Engineer: Our target is a DUF1311 domain-containing protein from Acinetobacter: MKKIVLLGICLASSLTFAAGQDTDACNELADLAAAVMQQRQDGVPLETQERIALEFEDESKALYEEIVQASYEQPIYRTDLVKQQSVEKIRKQYFELCMAAEKVH

The starting binder is an antibody Fv: VH: QVQLVQSGAEVKKPGSSVKVSCKASGGTFSLYVFSWVRQAPGQGLEWMGRIIPVFDVTNYAQKFQGRVTITADKSTSTAYMELSSLRSEDTAVYYCARERVLSDNDDYAFEYWGQGTLVTVSS VL: DIQMTQSPSSVSASVGDRVTITCRASQGIDNDLAWYQQTPGKAPKLLIYAASNLESGVPSRFSGSGSGTDFTLTISSLQPEDFATYYCQQYYDYPVTFGPGTKVDIK

How does it sit?

Analyst: Every structure and outcome here is a model's prediction, unverified by measurement. H: and L: mark the binder's heavy and light chains, each numbered sequentially; target residues have no prefix.

The heavy chain lies against a helical surface. H:Leu31 in CDR-H1, with H:Ile52, H:Val54 and H:Phe55 in CDR-H2, covers a largely nonpolar patch around Tyr94, Leu97 and Ala101. CDR-H3 meets Lys92, Gln93, Glu96 and Leu97, while framework H:Lys74 pairs with Glu66.

Engineer: Would swapping the start for H:I52D/L:Y92F improve our hit?

Analyst: No, a large setback is predicted. H:Ile52 rests against Ala100 and Ala101, while L:Tyr92 only grazes Lys103. The variant has no reliable pose. Burying a charge against alanines is probably costly, though the replacements aren't separated.

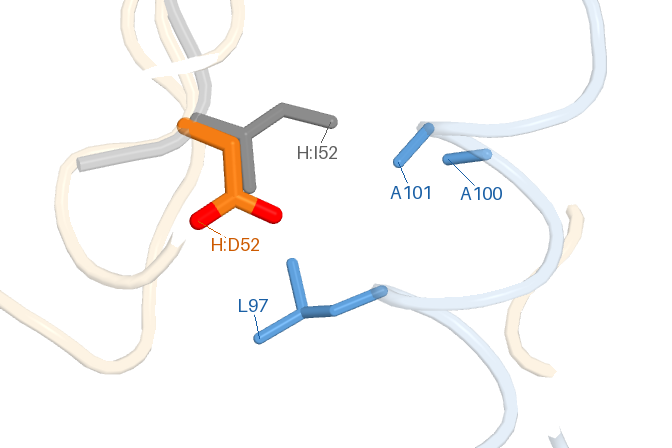
H:I52D is overlaid on the earlier pose near Leu97, Ala100 and Ala101, with the old side chain gray, the new orange and target residues blue. Throughout, dashed lines are the polar contacts of just the one model drawn; the description keeps to bonds found in a majority of the models.

Engineer: With H:N59D/H:D106S, would the binder hold on more firmly?

Analyst: No, about as firmly as before, by prediction. H:Asp59 keeps the contact with Val104. H:Ser106 gives up a salt bridge to Lys92 but also removes a negative charge near Glu96, so those effects may cancel. H:Tyr108 gains contact with Ala100. The start remains the current lead.

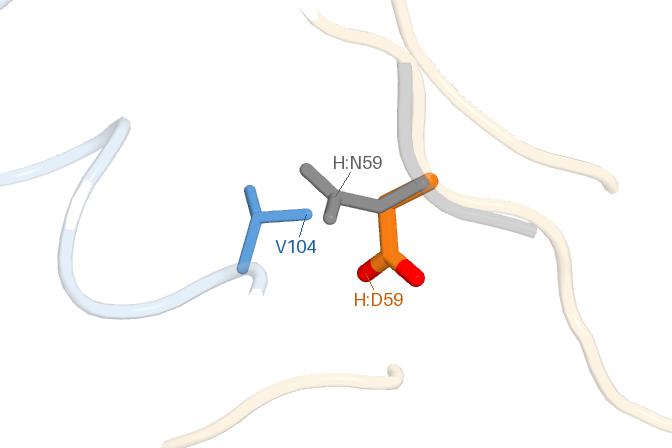
H:N59D is shown beside target Val104.

Engineer: Does H:D104E/H:D106K bind more tightly than the current lead?

Analyst: No, predicted binding is weaker. Both aspartates lie near Lys92, with H:Asp106 forming the salt bridge. A lysine there might repel Lys92, but the variant can't be placed confidently, and either replacement could contribute.

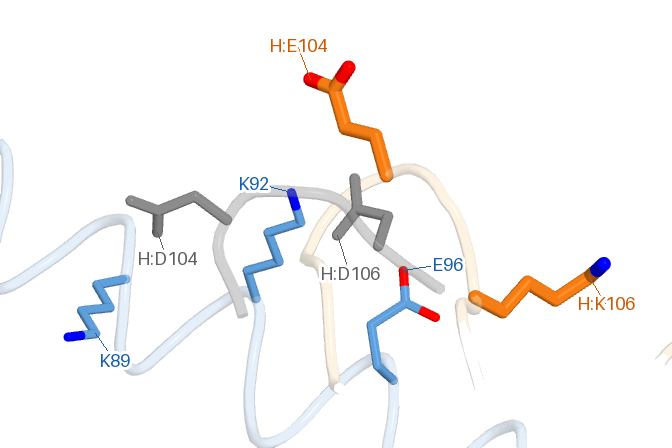
H:D104E/H:D106K is overlaid on the earlier pose near target Lys89, Lys92 and Glu96.

Engineer: Which way does binding move with H:F55V/H:L102Y?

Analyst: Sharply downward in the model, with no dependable pose. H:Phe55 reaches Phe17, Leu29, Leu63, Leu97 and Cys98, and H:Leu102 meets Gln93 and Leu97. Valine may underfill the hydrophobic pocket, while tyrosine may crowd the helix.

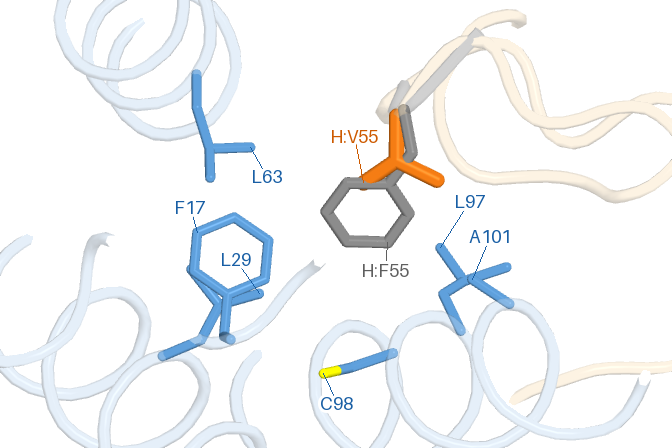
H:F55V is overlaid on the earlier pose among target Phe17, Leu29, Leu63, Leu97 and Cys98.

Engineer: Does H:L31N/H:V57L make this a better binder?

Analyst: No, a much worse one is predicted, and its placement is uncertain. H:Leu31 lies against Tyr94 and Leu97, and H:Val57 against Ala101. Polar asparagine plausibly suits that patch poorly, although the larger H:Leu57 could also interfere.

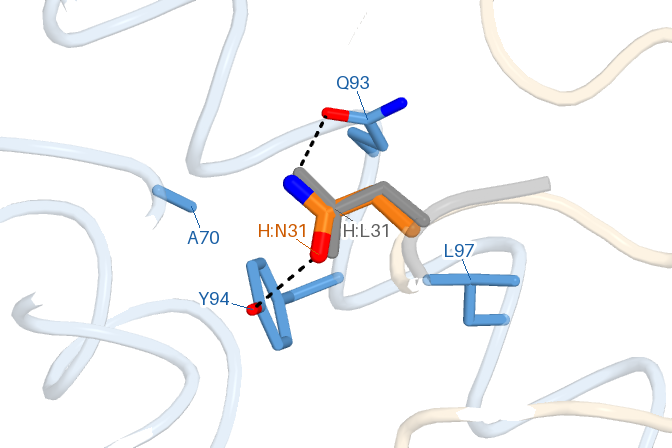
H:L31N is shown with target Ala70, Gln93, Tyr94 and Leu97.

Engineer: Would switching to H:Y32H improve our hit?

Analyst: No, it's computed to be a lateral change, and isn't kept. H:Tyr32 has no consistent target contact, and histidine only brushes Leu97, so there seems little to gain or lose.

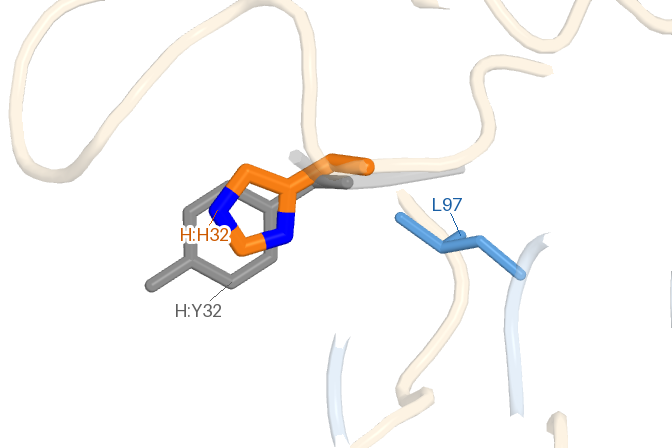
H:Y32H is shown near target Leu97.

Engineer: Would H:L31G give a firmer hold?

Analyst: No, the expected hold is far less firm. Glycine removes the side chain covering Tyr94 and Leu97, and no convincing pose emerges. This lone replacement shows that H:Leu31 matters, probably through its packing, though glycine may also loosen the loop.

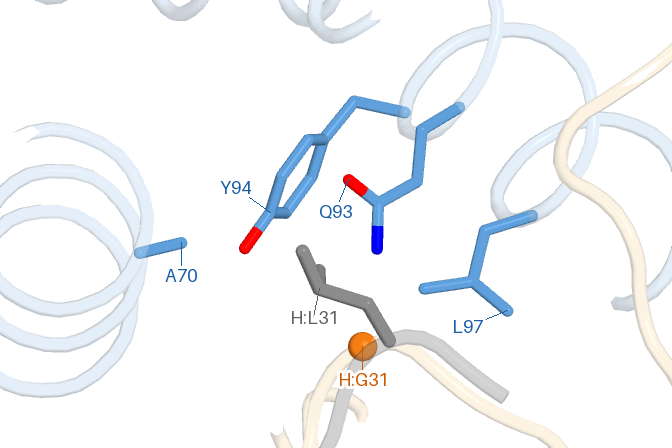
H:L31G is shown with target Ala70, Gln93, Tyr94 and Leu97.

Engineer: Does H:I52F bind more tightly?

Analyst: No, modelled binding is much weaker, without a trustworthy pose. Isoleucine fits against Ala100 and Ala101, where an aromatic ring may lack room. Being hydrophobic apparently isn't enough here.

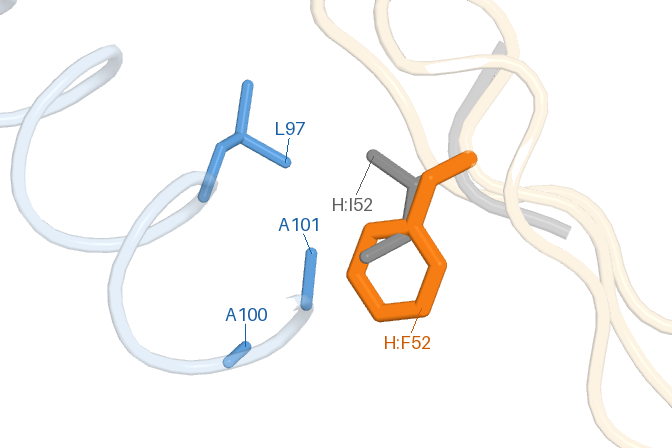
H:I52F is shown beside target Leu97, Ala100 and Ala101.

Engineer: In which direction does H:L102I/L:Y94L take binding?

Analyst: Upward: predicted binding improves, making this the current lead. H:Ile102 keeps leucine's contacts with Gln93 and Leu97 and adds Glu96. L:Leu94 skims Lys103, as the tyrosine does, and also His105. Either could improve the fit, so neither gets sole credit.

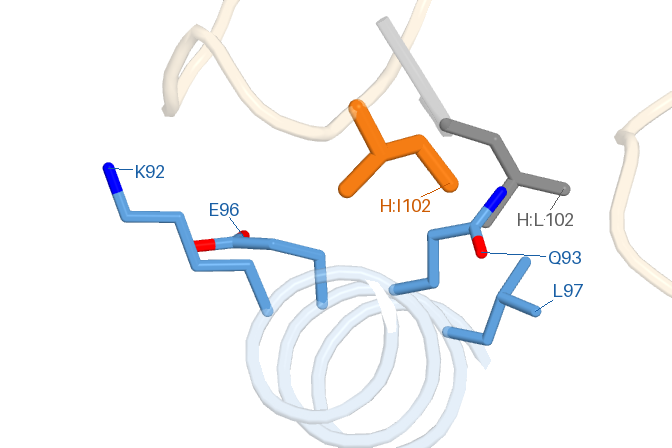
H:L102I is shown with target Lys92, Gln93, Glu96 and Leu97.

Engineer: Does H:V54S/H:N59R make a better binder?

Analyst: No, a worse one, by prediction. H:Ser54 trades valine's packing against Glu66 and Leu97 for a hydrogen bond to Glu66. H:Arg59 leans on His105, whereas asparagine grazes Val104. H:Leu31 and H:Ile102 also lose Leu97, and H:Tyr108 loses a hydrogen bond to Glu96. Uncovering Leu97 likely outweighs the new contacts.

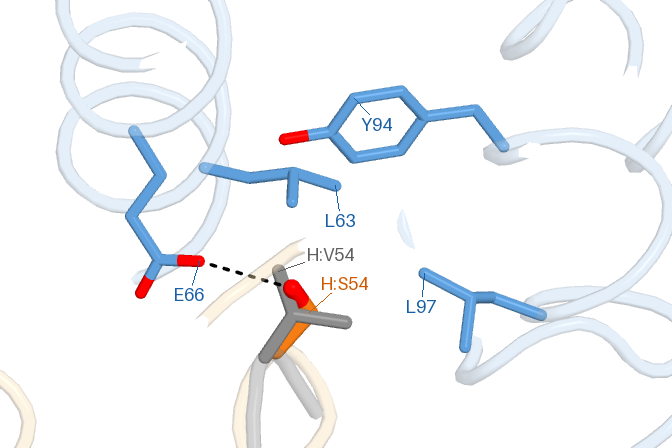
H:V54S is shown among target Leu63, Glu66, Tyr94 and Leu97.

Engineer: Would swapping the current lead for H:L31P/H:Y108E help?

Analyst: No, the model gives a large setback and no settled pose. Proline may distort the loop that holds H:Leu31 against Tyr94 and Leu97. Glutamate replaces the tyrosine hydrogen-bonded to Glu96, and could repel that residue.

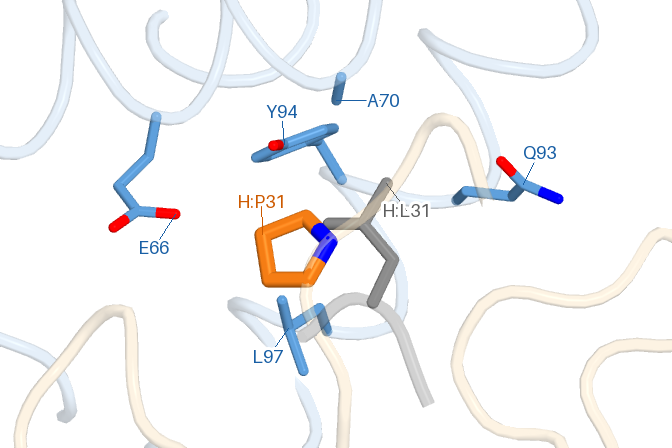
H:L31P is shown with target Glu66, Ala70, Gln93, Tyr94 and Leu97.

Engineer: With H:I102G, would the binder hold on more firmly?

Analyst: Yes, more firmly in the prediction, and it becomes the current lead. Isoleucine's packing against Gln93, Glu96 and Leu97 gives way to glancing contacts with Lys89, Lys92 and Gln93, while neighbouring H:Val101 now reaches Leu97. Glycine may let the loop settle more comfortably against the helix.

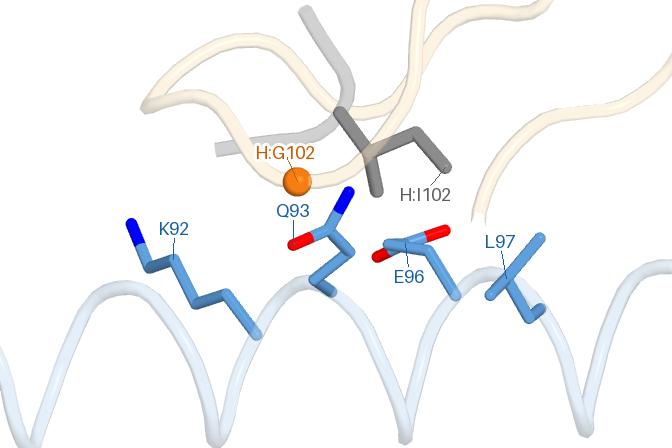
H:I102G is shown with target Lys92, Gln93, Glu96 and Leu97.

Engineer: Does H:D104W bind more tightly than that?

Analyst: No, computed binding is far weaker. Aspartate lightly touches Lys92; tryptophan instead lies against Glu88, and H:Val57 loses Ala101. The bulky ring may shift the binder, but these contacts don't fully explain so large a loss.

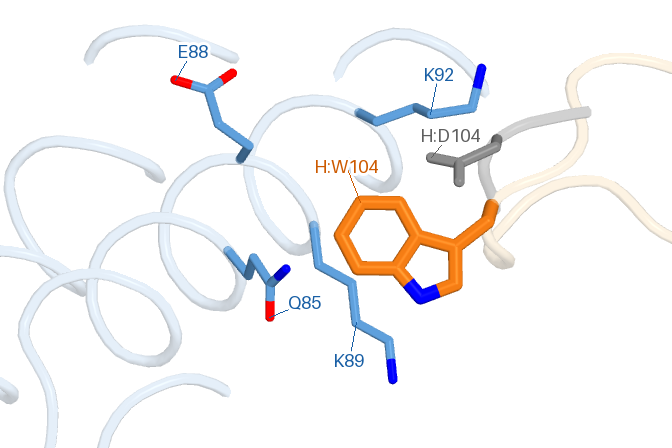
H:D104W is shown near target Gln85, Glu88, Lys89 and Lys92.

Engineer: Which way does H:L31Y move binding?

Analyst: Steeply downward, the model predicts. H:Leu31 now nestles against Gln93, Tyr94 and Leu97, with a backbone hydrogen bond to Gln93. The variant has no reliable placement, perhaps because tyrosine is too large for that space.

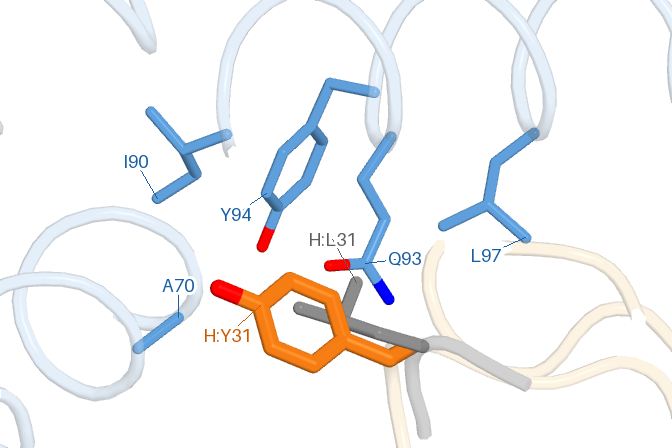
H:L31Y is shown among target Ala70, Ile90, Gln93, Tyr94 and Leu97.

Engineer: Does H:L31A/L:Y92E make a better binder?

Analyst: No, a far worse one is expected, with its pose unresolved. Alanine probably can't match leucine's reach to Tyr94 and Leu97, echoing the glycine round. L:Tyr92 has a backbone hydrogen bond to Lys103 in the current lead, so its replacement may also matter.

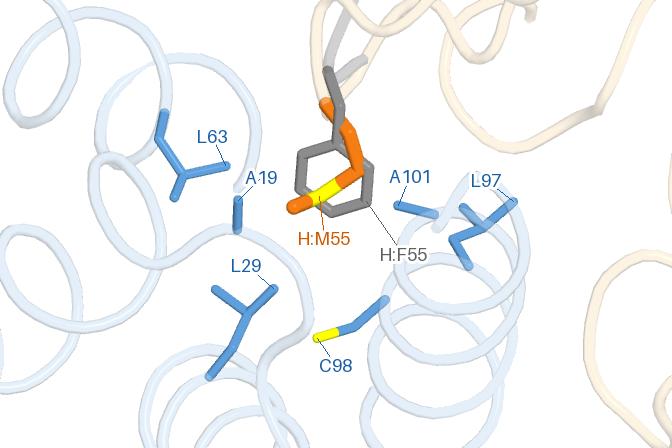
H:F55M is shown among target Ala19, Leu29, Leu63, Leu97 and Cys98.

Engineer: One round comes just before that pair, from the same lead. Would H:R50W/H:F55M improve our hit?

Analyst: No, it's a large predicted setback, with no credible pose. H:Arg50 hydrogen-bonds to the backbone of Ala100, and H:Phe55 contacts Ala19, Leu29, Leu63, Leu97 and Cys98. Tryptophan may not reproduce that bond, and flexible methionine may fill the pocket less well than a ring. Neither this pair nor H:L31A/L:Y92E is kept.

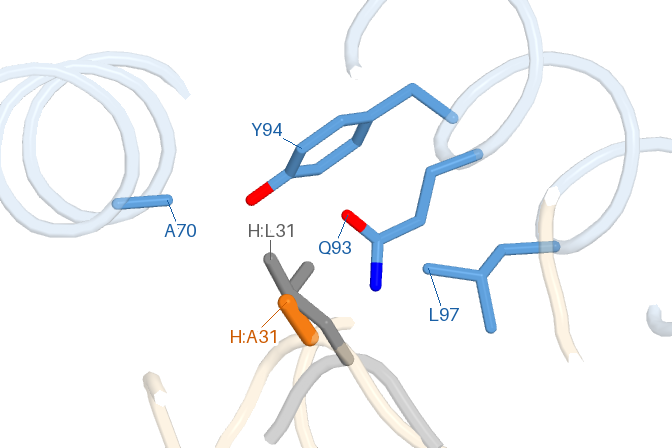
H:L31A is shown with target Ala70, Gln93, Tyr94 and Leu97.

Engineer: Would H:Y32H/H:Y108R give a firmer hold?

Analyst: Yes, a firmer one is predicted, and both carry forward. H:His32 brushes Gln93 and Leu97 just as tyrosine does. H:Arg108 only grazes Glu96 and Ala100, giving up tyrosine's hydrogen bonds and packing. Elsewhere, H:Leu31 gains Ile90, and H:Ile52 and H:Val54 gain Leu97. Closer packing and a positive charge near Glu96 may help. H:Y32H alone is neutral, which hints at the arginine, but that comparison uses an earlier lead.

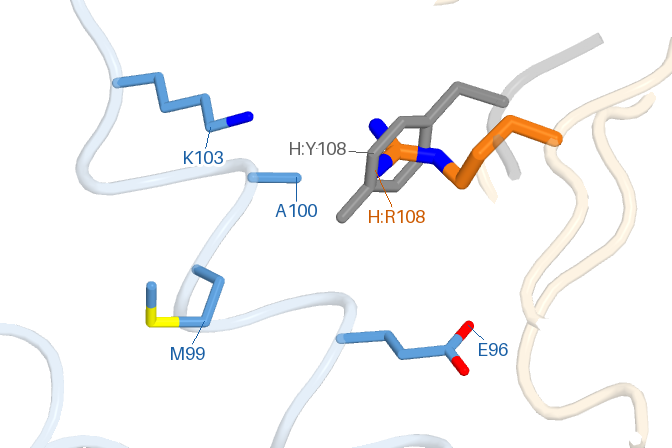
H:Y108R is shown with target Glu96, Met99, Ala100 and Lys103.

Engineer: Does H:F55Y/H:D106A bind more tightly than the current lead?

Analyst: No, predicted binding is essentially unchanged, so the lead stays. H:Tyr55 keeps the ring's contacts with Leu29, Leu97, Cys98 and Ala101. H:Ala106 loses the Lys92 salt bridge along with the like charge beside Glu96. New bridges from H:Asp104 to Lys92 and H:Arg108 to Glu96 may compensate.

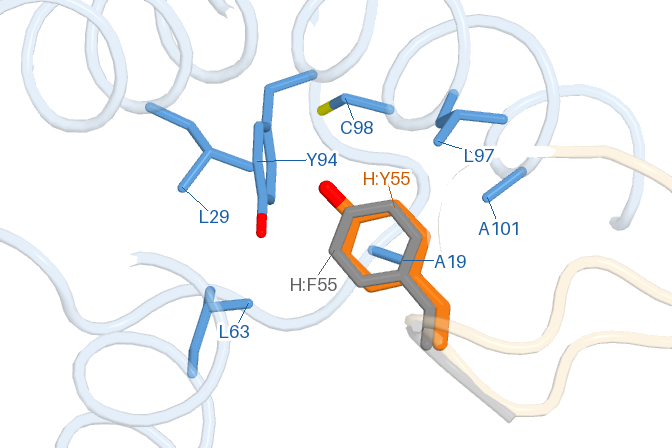
H:F55Y is shown among target Leu29, Tyr94, Leu97, Cys98 and Ala101.

Engineer: Which design is best overall?

Analyst: The one carrying H:Y32H/H:L102G/H:Y108R/L:Y94L: VH: QVQLVQSGAEVKKPGSSVKVSCKASGGTFSLHVFSWVRQAPGQGLEWMGRIIPVFDVTNYAQKFQGRVTITADKSTSTAYMELSSLRSEDTAVYYCARERVGSDNDDRAFEYWGQGTLVTVSS VL: DIQMTQSPSSVSASVGDRVTITCRASQGIDNDLAWYQQTPGKAPKLLIYAASNLESGVPSRFSGSGSGTDFTLTISSLQPEDFATYYCQQYYDLPVTFGPGTKVDIK

It is predicted to bind far better than the start, with moderate confidence in its interface.

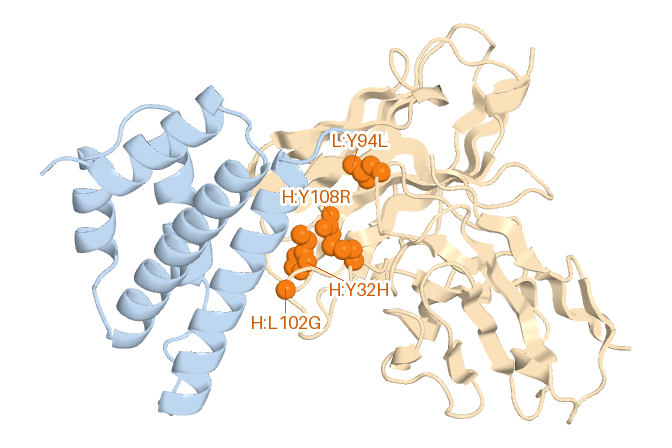
The whole final complex shows the target in pale blue, the binder in pale orange and side chains differing from the start as orange spheres.

Engineer: What does this target want from a binder?

Analyst: The predictions favor closely fitted nonpolar cover around Tyr94, Leu97 and Ala101. That means keeping H:Leu31 and H:Ile52, the small H:Val54 and H:Val57, and an aromatic ring at H:55, where tyrosine also appears tolerated. In CDR-H3 they favor H:Gly102, which ends up with a backbone hydrogen bond to Glu96, beside H:Val101 on Leu97.

Around that core, H:Lys74 pairs with Glu66, and arginine is accommodated at H:108. The H:Asp106 bridge to Lys92 seems dispensable. The predictions argue against shrinking or enlarging H:Leu31 and against bulky rings at H:52 or H:104. Less directly, since the evidence comes from paired replacements, they also discourage small polar or charged side chains in the nonpolar core.